# Shaping a minibinder against an ADP-ribose pyrophosphatase

The starting design is a helical minibinder of 94 residues that rests its second and third helices against the strands, loops and a short helix of its target, an ADP-ribose pyrophosphatase from an Elusimicrobiota bacterium. All structures and binding effects described here are predicted by computation, and none has been measured.

Target sequence: MSLTPGLAAGNWPERFSVRAYGLLLRDGKALMARSRFKGKTFVNFPGGGVEVGEAPVEALKREFREETGVEASVGPLIYASHGLHVSGQVPLQLVSLFWEVTVAGEPRLEGNGDDVVHNFWCALADAPRLEMFSADLEFLEWRLRHG

Starting binder sequence: SLKLFSKLPPQKRLVIVLVLMDELFIKYNLLVDSSIYDEVLDEFEKTGKVDPEEVQKRIRERLKSDEDKKKLDKVKEEMYKEIEERAKEELKKQ

Co-folded model of the target and the binder:
């Protein structure tokens, strides 16, 4: 039994959370979400946690529709987190998965009345200047290098 | 003035302002402490209001350099123009 340096007892994540997110590109811009959770705001891609008994693609479709009002068509998996990511708000260690997605309609920019404050379009090249969650920033930087 | 914007429901007004903040801060490379989003959201929760002039004032109070204040002047000018354009489009959906 061991503890990772820098994660003291009481701050150590107690559970994993698998997260499923969508990259929706339109005219060189990605749909981003500004989220607020437990008093902190940050930017991430639309999506959320995979529930027990739910496939990751099912979770992505469910969360994407809830957050944007439109149905996502899920394409290939692009990326899975390489680094250690821990929620700053709850004791969760995160594994984030990112898919390409497309939609037929127009995503709403209004939030979901819960954790998403609003959605907005941002060119991928500009997005690193946003206050992004660490796992989403890792994916974004990888994507900008590998096209 | 912001004649079309004032005709929108409160939630629509909030979303337009927040979206333009994100878009214009990026466009003009203006870095603002993210606490501004918390302030706007907290004020909206308490009052149901979002006043673009008051928001611009609070952004300005966070800026330290004259260069950033000049960037904010450009952000302010474009935000007021875009607010009315987006309000016009929202009202067409009704």
């Amino acid at each position: 039994m061991s503890l990772t340096p820098g994660l003291a007892a009481g701050n150590w994540p107690e559970r994993f959370s698998v997260r499923a997110y969508g990259l929706l590109l339109r005219d060189g811009k990605a749909l981003m979400a500004r989220s607020r959770f437990k008093g902190k705001t940050f930017v991430n891609f639309p999506g959320g946690g995979v529930e027990v008994g739910e496939a990751p693609v099912e979770a992505l479709k469910r969360e994407f529709r809830e957050e944007t009002g439109v149905e996502a068509s899920v394409g290939p998996l692009i990326y899975a987190s390489h680094g250690l990511h821990v929620s700053g708000q709850v004791p969760l260690q995160l594994v984030s998965l990112f898919w390409e997605v497309t939609v037929a309609g127009e995503p709403r920019l209004e939030g979901n009345g819960d954790d998403v404050v609003h959605n907005f379009w941002c060119a991928l090249a500009d997005a690193p200047r946003l206050e992004m969650f660490s796992a989403d920033l890792e994916f974004l930087e990888w994507r900008l290098r590998h096209g | 003035s912001l004649k079309l914007f004032s005709k929108l429901p409160p939630q629509k007004r909030l979303v337009i302002v927040l979206v333009l903040m994100d878009e214009l801060f990026i466009k003009y490379n203006l870095l603002v402490d993210s606490s501004i989003y918390d302030e706007v959201l907290d004020e909206f929760e308490k009052t149901g209001k979002v006043d673009p002039e008051e928001v611009q004032k609070r952004i300005r109070e966070r800026l330290k350099s004259d260069e950033d204040k000049k960037k904010l002047d450009k952000v302010k000018e474009e935000m007021y123009k875009e607010i009315e354009e987006r309000a016009k489009e929202e009202l067409k959906k009704q």

On the binder's helix 2, Lys12 pairs with target Glu110, while Val15, Leu18 and Val19 cover target Leu109, Glu110 and His118. Further along, binder Asp22 meets target Arg34 and Ile26 lies against the target's helix. Helix 3 offers Asp38, Asp42 and Glu45 to target Arg36.

Each candidate is built from and compared with the template, the best design so far. Mutated positions always belong to the binder.

## 1. Position 22

With alanine in place of Asp22, the candidate ranks far worse. The aspartate forms a salt bridge with target Arg34, hydrogen-bonds to His118 and lies against Phe120. A methyl group can make neither polar interaction, and no reliable binding arrangement emerges for the variant. Asp22 stays.

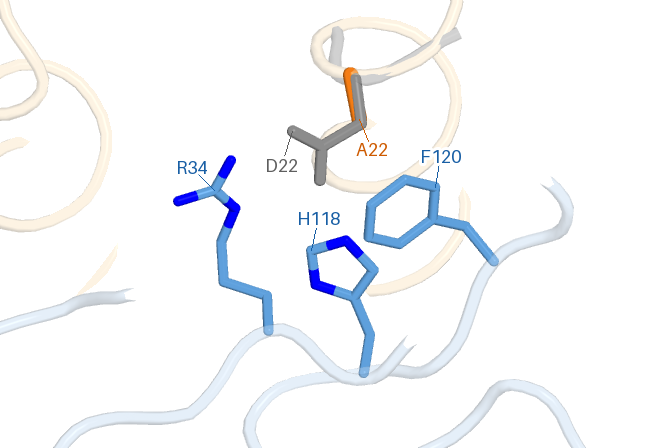
Alanine in place of Asp22, overlaid on the template's pose near target Arg34, His118 and Phe120, with the old side chain gray, the new one orange and target residues blue. Here and below, any dashes link polar atoms that lie close in one sampled model; the text goes by what most predictions agree on, which may be fewer bonds.

## 2. Positions 15 and 37

Aspartate in place of Val15 and arginine in place of Tyr37 give a lower predicted affinity. Val15 lies against target Leu109 and Glu110, whereas Asp15 pairs with target Arg36. Arg37 bridges to target Glu131 but brings positive charge close to Arg34, where the tyrosine rested. The binder shifts and Lys12 loses its salt bridge, so the new charge pairs seem to come at the expense of the existing fit. Both mutations are discarded.

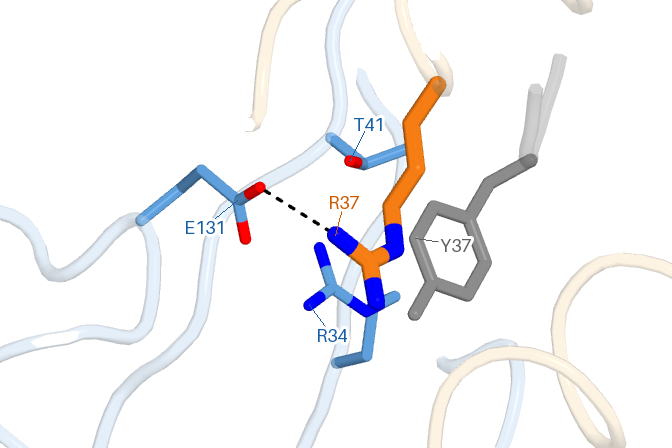
Arginine in place of Tyr37, with target Arg34, Thr41 and Glu131.

## 3. Position 34

Histidine in place of Ser34, on helix 3, ranks lower. The serine hydrogen-bonds to target Glu131, while the larger ring only leans against it. Binder Asp38 also loses its salt bridge to target Arg36. Although new hydrogen bonds form elsewhere, a small hydroxyl appears to suit this spot better, and the serine is retained.

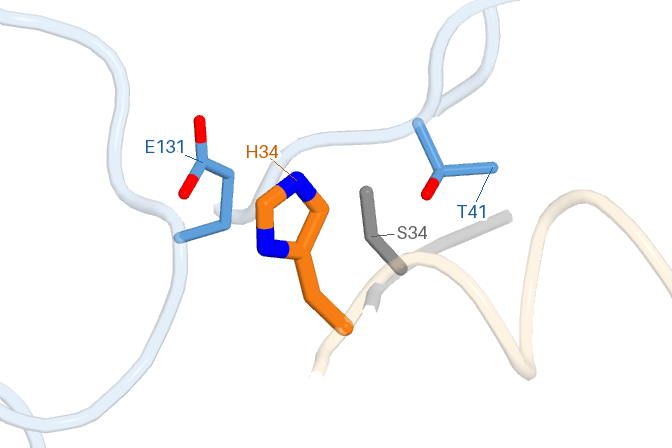
Histidine in place of Ser34, beside target Thr41 and Glu131.

## 4. Position 26

Proline in place of Ile26 brings a predicted gain. Like isoleucine, it contacts target Asp126 and Leu130 and keeps a backbone hydrogen bond to Arg129, but it no longer packs against that arginine. Binder Asn29 now does so, giving up its own hydrogen bond. These exchanges do not explain the gain; proline may favor a useful backbone shape near the end of helix 2. This candidate becomes the template.

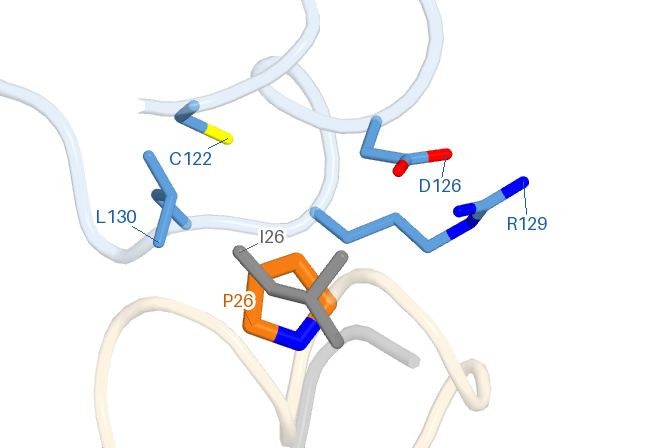
Proline in place of Ile26, facing target Cys122, Asp126, Arg129 and Leu130.

## 5. Position 31

Phenylalanine in place of Leu31 leaves the ranking essentially unchanged. From the loop between helices 2 and 3, leucine just grazes target Arg129, and phenylalanine just grazes Glu131. Neither offers much contact, and the template keeps its leucine.

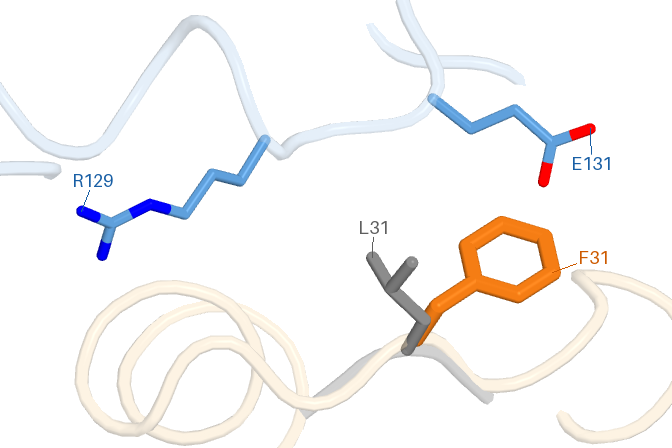
Phenylalanine in place of Leu31, near target Arg129 and Glu131.

## 6. Positions 31 and 33

With phenylalanine in place of Leu31 and proline in place of Asp33, predicted affinity is higher. Phe31 now settles against target Glu131, and Pro33 brushes it, where the aspartate had no lasting contact. Binder Ser34 gains a hydrogen bond to target Arg34, and Asn29 recovers its bond to Arg129, though Asp38 loses its salt bridge.

Because phenylalanine alone made no difference, the gain appears to need Pro33, which may stiffen the loop and help seat the ring. Both mutations enter the template.

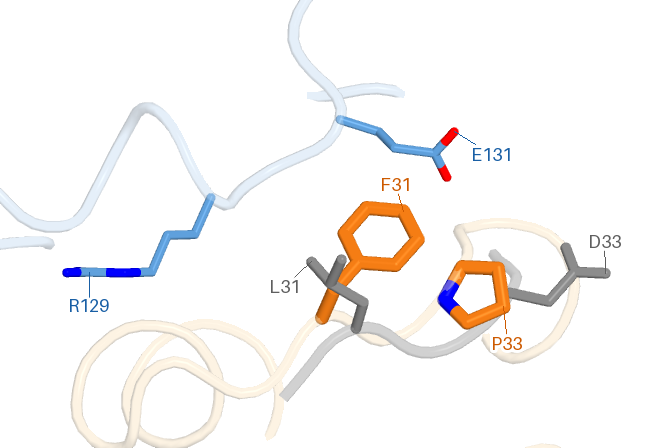
Phenylalanine in place of Leu31 and proline in place of Asp33, with target Arg129 and Glu131.

## 7. Positions 26 and 37

Aspartate in place of Pro26, together with phenylalanine in place of Tyr37, produces a large predicted loss. Proline lies against target Cys122, Asp126 and Leu130. Asp26 hydrogen-bonds to the backbone of target Ala123 but sits close to Asp126, a like charge. Phe37 adds target Thr41 and His118 to its contact with Arg34. Repulsion is a plausible cause, though the two effects cannot be separated. Neither mutation is kept.

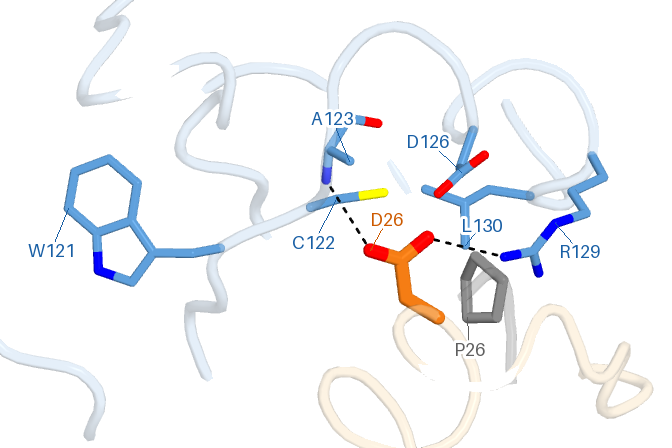
Aspartate in place of Pro26, among target Cys122, Ala123, Asp126, Arg129 and Leu130.

## 8. Positions 26 and 29

The candidate with isoleucine in place of Pro26 and glycine in place of Asn29 ranks much lower. Ile26 reaches target Phe120 but leaves Leu130, and glycine gives up the asparagine's hydrogen bond to target Arg129. Binder Phe31 moves off target Glu131. The result fits the earlier preference for proline, without isolating either mutation, and the template stands.

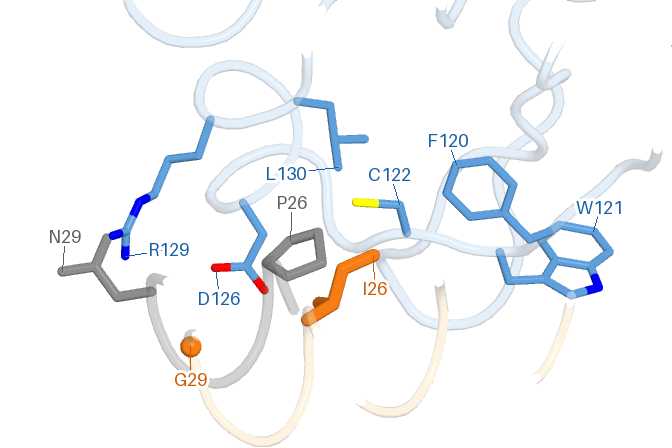
Isoleucine in place of Pro26 and glycine in place of Asn29, near target Phe120, Cys122, Asp126, Arg129 and Leu130.

## 9. Positions 38 and 42

Glutamate in place of Asp38 and methionine in place of Asp42 yield no clear predicted gain or loss. The longer Glu38 keeps a hydrogen bond to the backbone of target Thr41, loses the one to its side chain, and reaches Gly39. Met42 abandons the salt bridge to target Arg36, which may be dispensable with binder Glu45 nearby. Both aspartates remain.

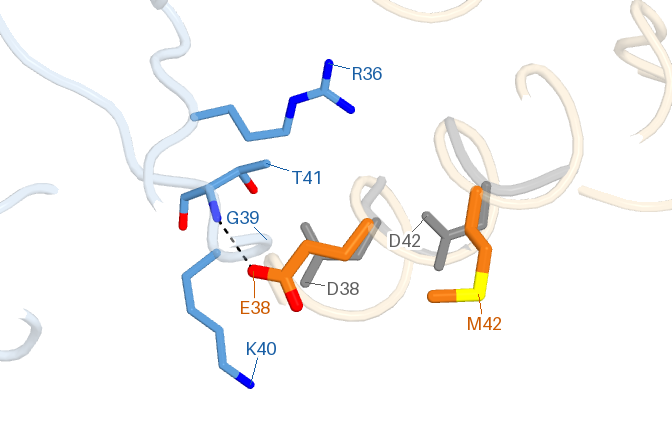
Glutamate in place of Asp38 and methionine in place of Asp42, with target Arg36, Gly39, Lys40 and Thr41.

## 10. Positions 18 and 37

Predicted affinity is much lower with tyrosine in place of Leu18 and tryptophan in place of Tyr37. Tyr18 adds target Val117 to the contact with His118, and Trp37 still rests on target Arg34. However, binder Pro26, Ser34 and Asp38 lose contacts, suggesting that one or both larger rings disturb the fit. The pair is dropped.

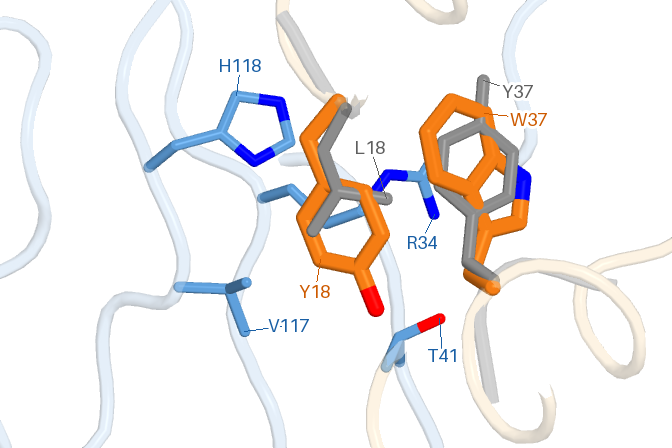
Tyrosine in place of Leu18 and tryptophan in place of Tyr37, with target Arg34, Thr41, Val117 and His118.

## 11. Position 22

On the current template, alanine in place of Asp22 ranks far lower. Ala22 still touches target Phe120, but the salt bridge to Arg34 and hydrogen bond to His118 disappear. Binder Ser34 also lets go of that arginine. The carboxylate appears to anchor this polar network, and it is retained.

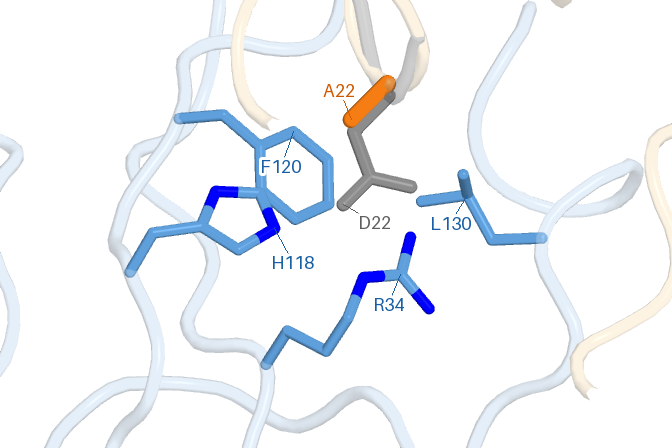
Alanine in place of Asp22, near target Arg34, His118, Phe120 and Leu130.

## 12. Position 26

Serine in place of Pro26 causes a large predicted loss. It only skims target Cys122, Asp126 and Leu130, against which proline fits closely, and binder Ser34 and Asp38 lose contacts too. Serine lacks both proline's nonpolar ring and its backbone constraint, and either could matter. Proline stays.

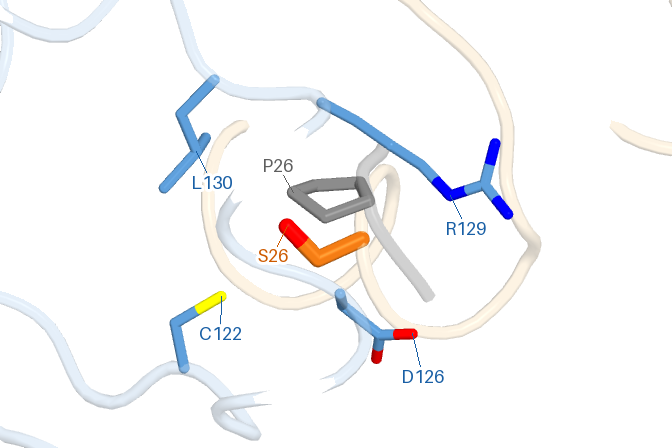
Serine in place of Pro26, facing target Cys122, Asp126, Arg129 and Leu130.

## 13. Position 29

With serine in place of Asn29, the candidate ranks about level with the template. The shorter loop residue loses the hydrogen bond to target Arg129. Meanwhile binder Phe31 meets that arginine, and Glu23 reaches target Phe120 and the backbone of Trp121, perhaps in compensation. The mutation is not adopted.

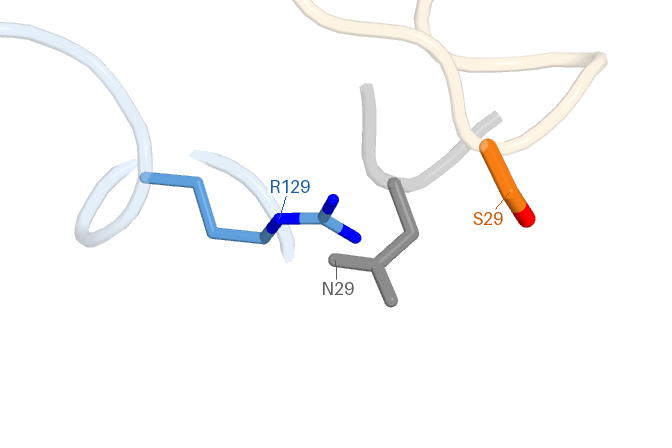
Serine in place of Asn29, beside target Arg129.

## 14. Positions 27 and 29

Glutamate in place of Lys27, with glycine in place of Asn29, ranks higher. Lys27 hardly reaches target Asp126, whereas Glu27 forms a salt bridge with target Lys29. Gly29 gives up the hydrogen bond to target Arg129, and binder Glu23 engages target Phe120 and Trp121.

The new charge pair is a plausible contributor, though glutamate is not tested alone. Pro26 loses its packing despite the gain, hinting that its value lies partly in backbone shape. Both mutations are carried forward.

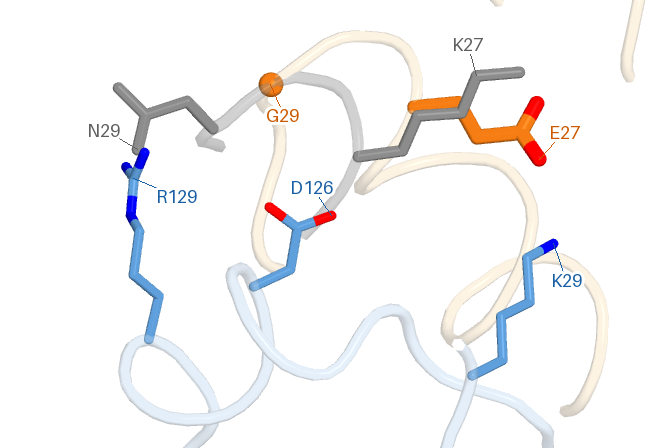
Glutamate in place of Lys27 and glycine in place of Asn29, with target Lys29, Asp126 and Arg129.

## 15. Positions 15 and 38

Isoleucine in place of Val15 and glutamate in place of Asp38 leave predicted affinity about the same. Ile15 lies against target Glu110, as valine does. Glu38 keeps the bond to the backbone of target Thr41 and touches Gly39, but loses hydrogen bonds to Arg36 and the threonine side chain. These conservative changes seem tolerated, and the template is unchanged.

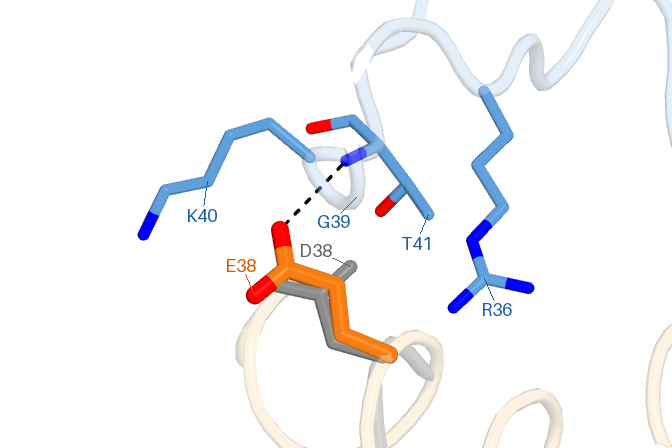
Glutamate in place of Asp38, with target Arg36, Gly39, Lys40 and Thr41.

## The resulting design

Candidate 14 is the best overall. It carries Pro26, Glu27, Gly29, Phe31 and Pro33, ranks far above the starting design, and has a confidently predicted interface.

Final binder sequence: SLKLFSKLPPQKRLVIVLVLMDELFPEYGLFVPSSIYDEVLDEFEKTGKVDPEEVQKRIRERLKSDEDKKKLDKVKEEMYKEIEERAKEELKKQ

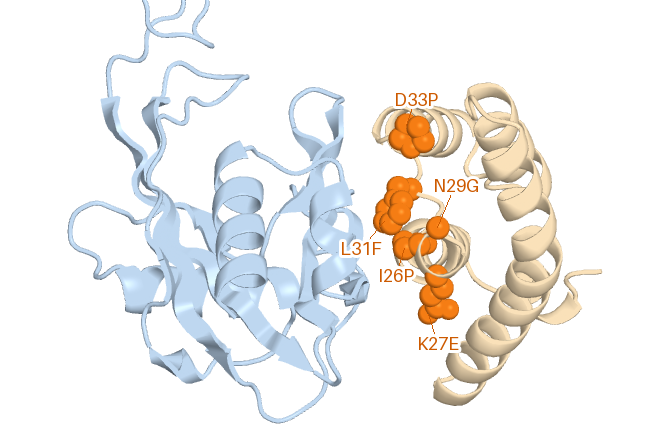
The final complex, with the target pale blue, the binder pale orange and side chains that differ from the start as orange spheres.

## What this target wants from a binder

The predictions favor a carboxylate at binder position 22, facing target Arg34 and His118, and a small hydroxyl at 34, between target Arg34 and Glu131. Aliphatic side chains at binder positions 15, 18, 19 and 41 cover the surface from target Leu109 to His118, and Tyr37 rests on target Arg34. Complementary charges flank these contacts: binder Lys12 meets target Glu110, binder Glu27 meets target Lys29, and binder Asp42 and Glu45 meet target Arg36. An acid of either length serves at binder position 38.

All the retained mutations lie at the end of helix 2 and in the following loop. Here the predictions favor proline at 26 and proline at 33 paired with Phe31, while position 29 can be small. They disfavor removing the acid at 22, serine at 26 and histidine at 34. Paired mutations also suggest avoiding like charges beside target Asp126 or Arg34, and larger rings at binder positions 18 and 37 together.